The target is a terpene synthase metal-binding domain-containing protein from Daucus carota subsp. sativus.

Target sequence: MRVCYQALLDVFSKAEEEMVKEGGLTYGFDHAKNAFKKTVRHYHQEAKWCHVGYFPKFEEYMGVACLSAGMRMLSITSFVLMGNHVATKEAFEWTSKDPLILVAVSEIGRLGNDIVGHENERKRAHVPSAVECFMQQYGVPKEIAYESLQNRLTNAWKDMNQECLNTTAVPRRLLTNVYNFSCATNLLYEDYDGYTISSTRTKERITSILIDPIPV

Starting minibinder: GRPLRKLAILLLAFLVKMAARGDDDAEEIIAELIRRLADDDIDDDDLDDIFERLLEVLEDAIDKSSGSSNPRAKVALIDAYLFFREFQRRRR

The predicted pose of the binder on its target:
Amino acid sequence: MRVCYQALLDVFSKAEEEMVKEGGLTYGFDHAKNAFKKTVRHYHQEAKWCHVGYFPKFEEYMGVACLSAGMRMLSITSFVLMGNHVATKEAFEWTSKDPLILVAVSEIGRLGNDIVGHENERKRAHVPSAVECFMQQYGVPKEIAYESLQNRLTNAWKDMNQECLNTTAVPRRLLTNVYNFSCATNLLYEDYDGYTISSTRTKERITSILIDPIPV
Amino acid sequence: GRPLRKLAILLLAFLVKMAARGDDDAEEIIAELIRRLADDDIDDDDLDDIFERLLEVLEDAIDKSSGSSNPRAKVALIDAYLFFREFQRRRR
């Protein structure tokens, strides 16, 4: 893991060097590298919890694990690839203020991963996840935890959709890209699993939130 | 540029890894591709192979979504796929 981390950081640095040689601006790469570093630090905190068998309080878990899921880093890095004519210095400064759309995509990524992983028994009872931390804190069976987490996931999608409609600080293409990545993670899950607690009804609820499309 | 193409492939690999949750075989394959991508001595043919294999995961998901998914969510997946396909084409 440590060797892989530095090698991945070097990918960012080498891409930055190429952009400089082409006369491009480099401020987006600093934001993307910092987002990647933050993702890895939060992932390391989760690994420490797992190693010692610690189950944090649910909101403490969510504060760490939403960032370790990597969707914020994915979004910011994708802005770098779009180029400076779309992703301006002001756009990257906007990302550093933790806009609700980046909070939402992080929650969508984490909750989708943790619910699916628990339903498929890939996240064992001894490994902290949103489901296990919720169950431990409130003393409830998994079905109650799933319902509560699905509701939180639905609210994250409402935030995503509202931000896509209302945000004027950055070009719409940036918002659309974050939205598309969120949909991509969910759609692949749906195809693979075939059956989950995020059943047809939950999918219809999420779908109805997404019916109000980002204006083109 | 090869370094920017490598960054785009890395981004796609992380997206696909996030989306492959619940499939142990797919997750392991993607993790191995990420390790190969991080290797400084990977050649251009291997980079092209990794990029194409990752794009094929998205293509398969698009094909599988035809019968059961919200059409708008499917369009979003197609748009994400085209984002990476266009980058691959321009950065050869």

Nothing here is measured: all structures and binding effects are computed predictions.

## Round 1: R21S, V57F

We begin with R21S and V57F. Binder loop residue R21 hydrogen-bonds to the target backbone at G112 and T185 and lies against target N113, V116 and Y189. V57, in helix 3, grazes target L188.

With these mutations, the binder is predicted to underperform its parent, the starting design. Serine bonds only to target N186, F57 finds no steady partner, and the binder shifts. Losing arginine's reach may be the cost.

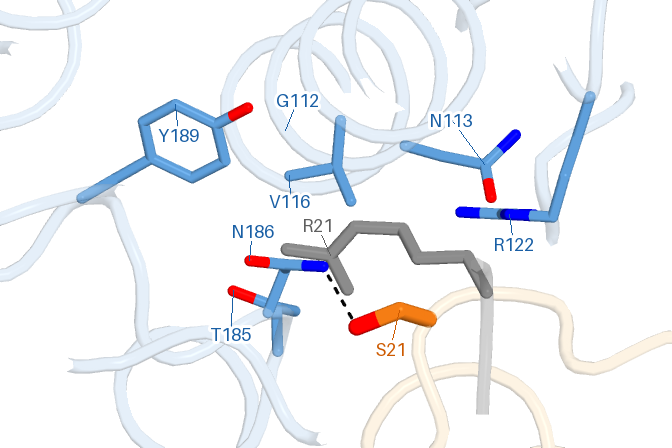
R21S, with the old side chain gray, the new one orange, and target residues including N113, N186 and Y189 blue. Each close-up shows one of several predicted models, with close polar atoms joined by dashes; the description keeps to bonds found in a majority of the models.

## Round 2: L4Y, L7E, K74R, F87L

In helix 1, L4 touches target A15, E18, M19 and F29, while L7 sits among target V11, F12, A15, T77 and L81. In helix 4, K74 brushes target L187 and F87 meets target L81.

The model's output for these four mutations is severely impaired binding. No reliable pose emerges. A charge in L7's greasy surroundings is a natural suspect, though it is not tested alone.

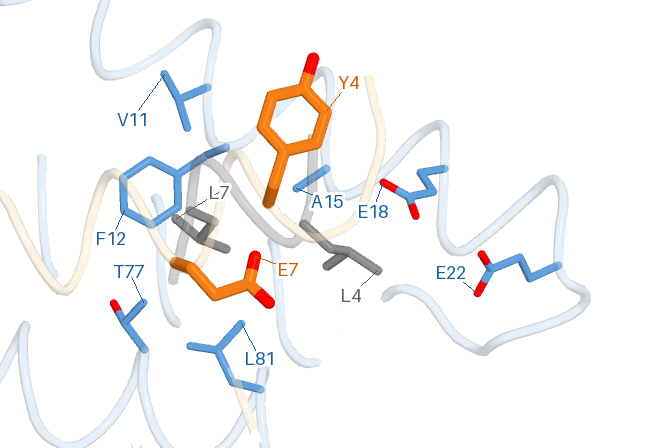
L4Y and L7E laid onto the parent's pose, near target F12, A15, E18 and L81.

## Round 3: L7F, A61D

Now L7F puts a ring in that same hydrophobic patch, and A61D puts a charge where helix 3 meets target L188.

This variant's predicted interaction loses a great deal of strength against the parent. The binder cannot be placed with confidence. The ring may be too bulky, the aspartate may sit badly beside leucine, or both.

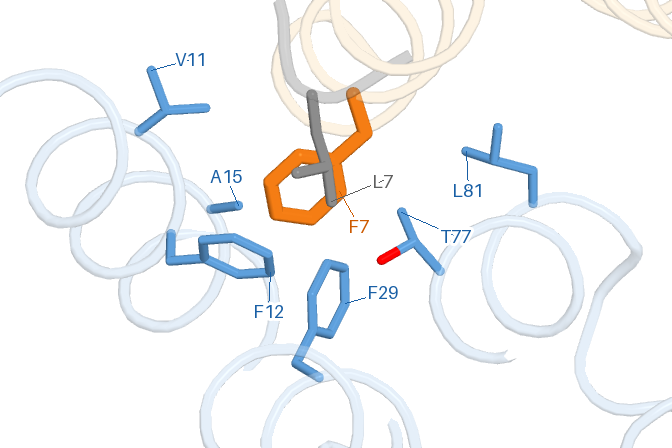
L7F among target V11, F12, A15, F29, T77 and L81.

## Round 4: L7I, K64F

L7I keeps the size of the side chain in that patch but moves its branch. K64F replaces a helix 3 lysine that skims target D191.

Carrying both, the binder forms a far weaker modelled interaction than the parent. I7 gains target F29 but loses V11 and T77, F64 meets target G194, and the shifted binder gives up helix 4 contacts with target F181. Shape, as well as greasiness, seems to matter at position 7.

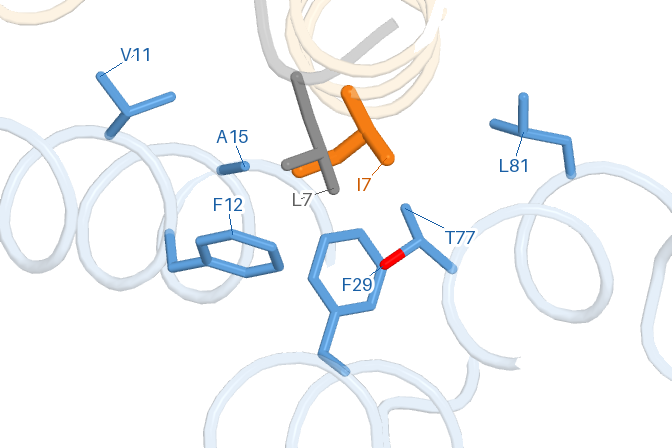
L7I with target V11, F12, F29 and T77.

## Round 5: P3A, D23G, F87W, R91P

P3, early in helix 1, rests on target K14, A15 and E18, and F87 on target L81. In the binder's loops, D23 grazes target Y192 and R91 forms a salt bridge with target E22.

For this set against the target, the prediction is unfavorable. A3 loses target K14 but adds a backbone hydrogen bond to E18, and W87 bonds to the backbone of target L81. G23 and P91 hold nothing steadily. The lost salt bridge and reduced packing on target F181 may outweigh the gains.

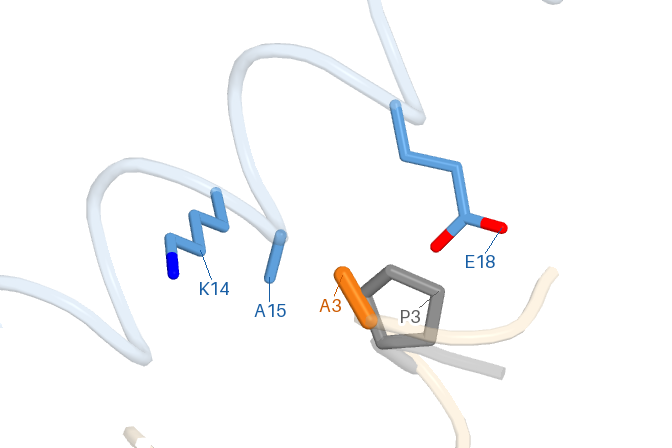
P3A beside target K14, A15 and E18.

## Round 6: R2K, A38L

R2, in helix 1, only brushes target E18. A38, in helix 2, sits against target A7.

What R2K and A38L do, basically, is boost predicted binding. K2 remains marginal, while L38 reaches both A7 and L8 on the target. That extra hydrophobic packing plausibly helps, although the pose shifts and some other contacts go. This variant becomes the parent.

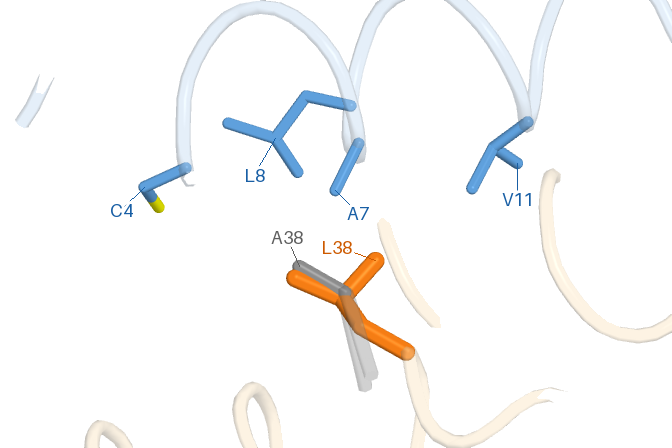
A38L with target C4, A7, L8 and V11.

## Round 7: D46E, R72M

D46, in helix 3, has no steady target contact. R72, in helix 4, lies against target Y195 and hydrogen-bonds to it.

With D46E and R72M included, the binder is expected to fall far short of the parent. There is no dependable pose to inspect. Methionine cannot replace arginine's hydrogen bond, but we cannot assign the loss to either mutation.

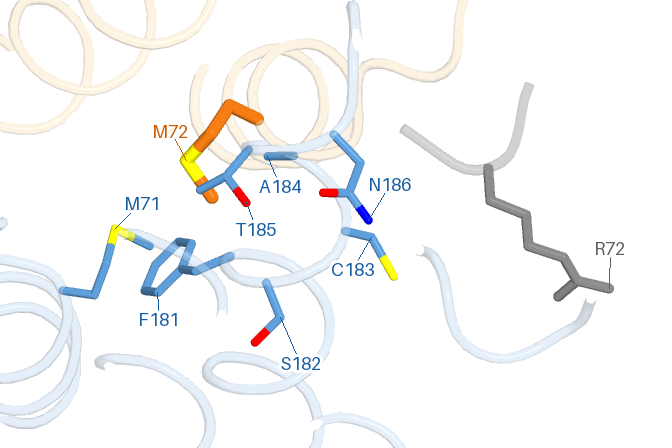
R72M laid onto the parent's pose, with target M71 and F181 through N186.

## Round 8: R21K, A61F

In the current parent, R21 hydrogen-bonds to target N113, and A61 just reaches target L187.

For R21K with A61F, the model returns impaired binding. K21 touches target N113 and Y189 without the hydrogen bond, and F61 finds no lasting contact. As with serine, the loop may miss arginine's guanidinium group, even with the charge preserved.

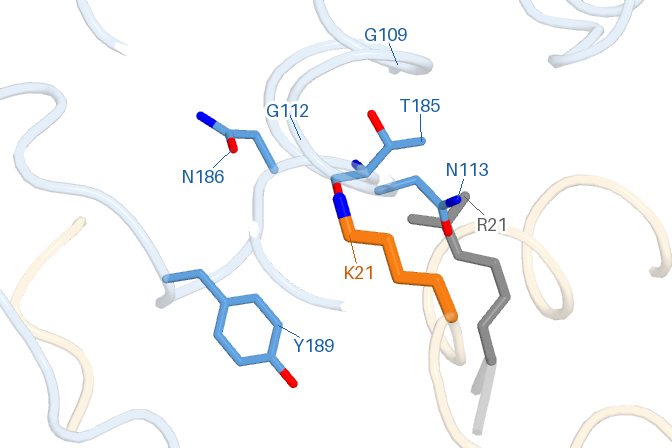
R21K near target G112, N113, T185 and Y189.

## Round 9: L15F, A31D

L15, in helix 1, contacts target L74 and F181. A31, in helix 2, has no steady partner.

The variant's computed interaction keeps roughly the parent's strength. F15 retains target F181 and trades L74 for A184, while D31 stays unengaged. It looks like an even exchange of hydrophobic contacts, and the parent stays.

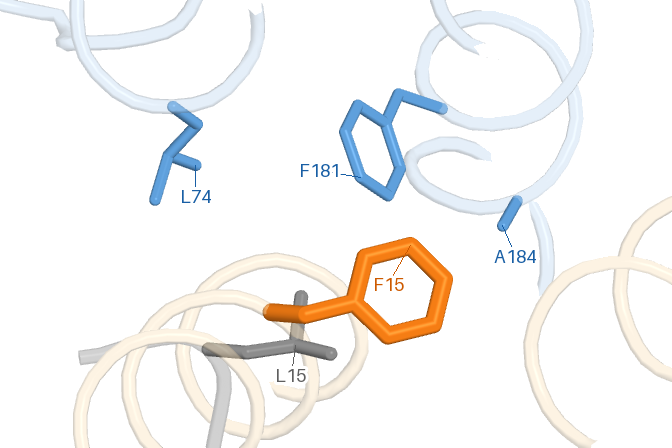
L15F with target L74, F181 and A184.

## Round 10: P3M, L10A

Both mutations fall in helix 1, where P3 lies against target K14, A15 and E18, and L10 against target L8.

Carrying this pair, the binder is predicted to interact far more weakly than the parent. Its placement is uncertain. Alanine may be too short to cover target L8, though methionine could share the blame.

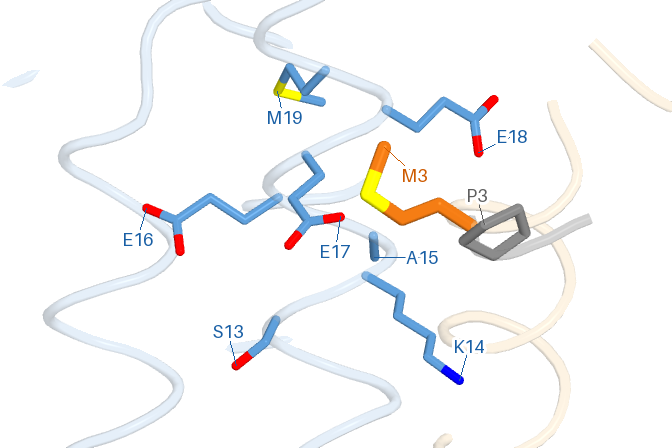
P3M laid onto the parent's pose, along target S13 through M19.

## Round 11: K6L, L11I, F14Y, R72A

Along helix 1, K6 grazes target V11, L11 nestles among target L74, T77, S78 and L81, and F14 meets target G70 and L74. R72 bonds to target Y195.

The computed verdict on this combination is strongly unfavorable. L6 gains target K14 and A15, but I11 keeps only target T77, Y14 moves to target L8, and A72 loses its hold. Disrupted packing in the middle of helix 1 is a likely contributor.

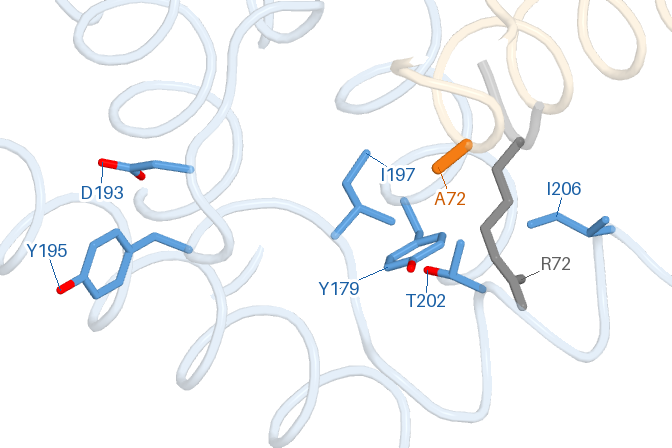
R72A with target Y179, D193 and Y195.

## Round 12: P3Q, A31D

P3Q changes the proline beside target K14, A15 and E18, and A31D again changes a residue with no steady contact.

What this pair does is strengthen predicted binding, giving us a new parent. Q3 keeps proline's contacts and, along with K2, gains a backbone hydrogen bond to target E18. D31 remains unengaged. Replacing proline frees a backbone NH, but alanine makes that bond too in a poorer variant, and the methionine variant fares badly. Glutamine's fit may matter, though companion mutations cloud each comparison.

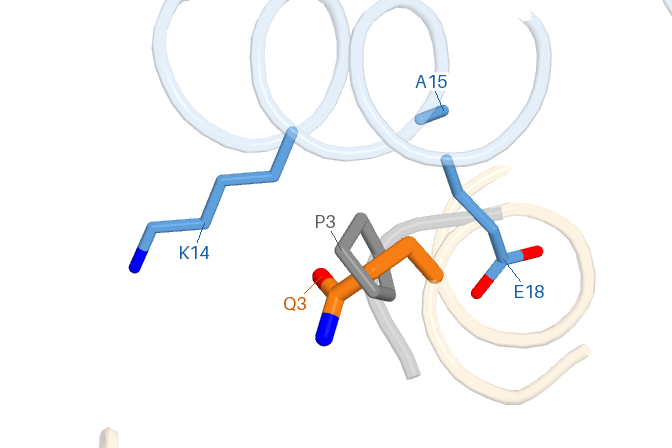
P3Q beside target K14, A15 and E18.

## Round 13: L4M, M18I, R35E, A80L

L4 now touches target M19 and bonds through its backbone to target E18. M18, late in helix 1, contacts target A69, M71, G109, N113 and T185. R35, in helix 2, has no steady partner, and A80, in helix 4, meets target F181.

With all four mutations included, the binder is predicted to outbind the parent, and it takes over that role. M4 adds target A15, F29 and L81, I18 moves to target G70 and L74, L80 adds target N180, and E35 skims target V3. Fuller hydrophobic packing is a reasonable explanation, with the credit belonging to the set.

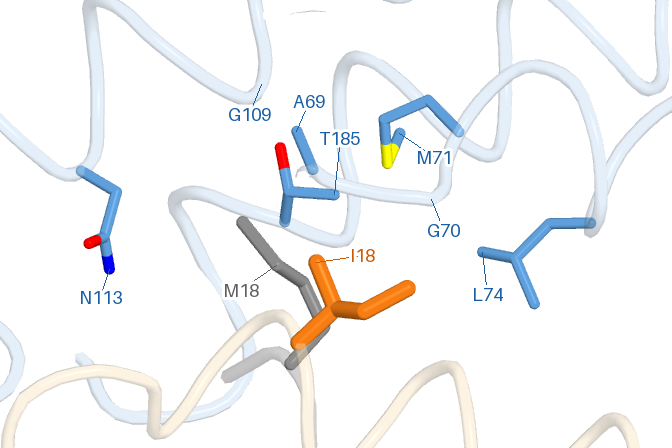
M18I among target A69, G70, M71, L74 and N113.

## Round 14: L7A, L10D, F14W, R72K

L7 still occupies its patch around target F12. L10 covers target L8 and V11, F14 meets target F36 and M73, and R72 now only grazes target Y179.

The model reports greatly impaired binding for these mutations, with no trustworthy pose. Shrinking, charging and enlarging successive residues on one hydrophobic face probably spoils its fit.

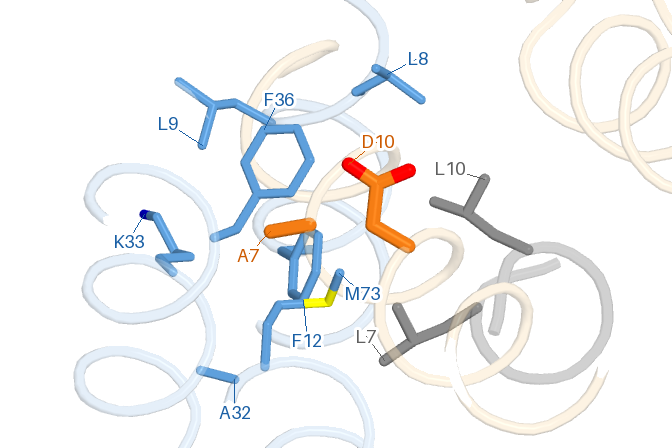
L7A and L10D laid onto the parent's pose, with target L8, F12, F36 and M73.

## Round 15: R72M, E86D

R72M returns, this time with E86D, also in helix 4. R72 lightly touches target Y179, and E86 has no steady contact.

The predicted interaction holds at about the parent's strength, so the parent stays. M72 still brushes target Y179, and D86 remains unengaged. Arginine seems dispensable here. The drop in round 7 may reflect D46E, or that earlier parent's bond to target Y195.

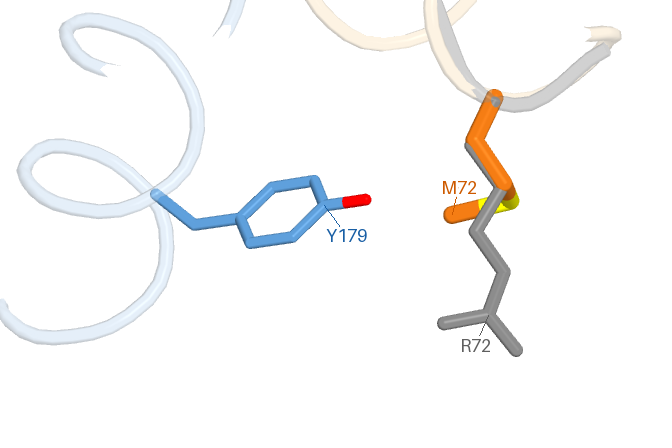
R72M beside target Y179.

## Round 16: L10K, G22D

L10 lies on target L8 and V11, while binder loop residue G22 skims target R122 and K123.

Carrying L10K and G22D, the binder forms a much weaker predicted interaction than the parent. K10 keeps only target L8, D22 forms no steady salt bridge, and the pose shifts. Position 10 probably needs leucine's hydrophobic bulk, and the loop may also miss glycine's flexibility.

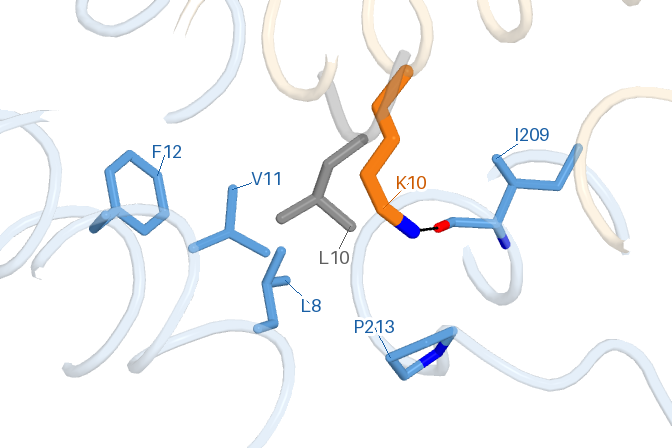
L10K near target L8, V11 and F12.

## What this target wants

The best design is the one from round 13, carrying R2K, P3Q, L4M, M18I, A31D, R35E, A38L and A80L. It is predicted to bind far better than the start, with a confidently modelled interface.

Final sequence: GKQMRKLAILLLAFLVKIAARGDDDAEEIIDELIERLLDDDIDDDDLDDIFERLLEVLEDAIDKSSGSSNPRAKVALIDLYLFFREFQRRRR

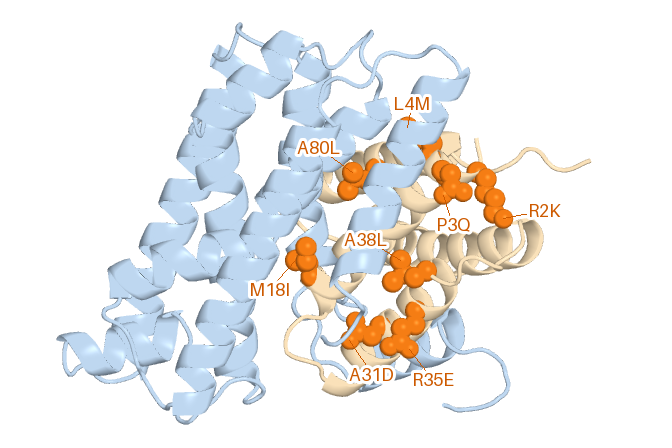
The final complex, with the target pale blue, the binder pale orange, and side chains that differ from the start as orange spheres.

The predictions favor a hydrophobic face on binder helix 1. Leucines at 7, 10 and 11 cover target L8, V11, F12, L74, T77 and L81, flanked by binder M4, F14 and I18, while position 15 appears to accept leucine or phenylalanine. At the start of that helix, with glutamine at 3, the backbone hydrogen-bonds to target E18. Binder leucines at 38 and 80 extend the packing at target L8 and around F181, and arginine is favored at 21, beside target N113.

The predictions argue against charging or shrinking binder positions 7 and 10, reshaping L7, or replacing R21. Every variant that changes L7 or L10 fares far worse. Since those mutations always come with others, that repeated pattern is our best reason to leave both leucines in place.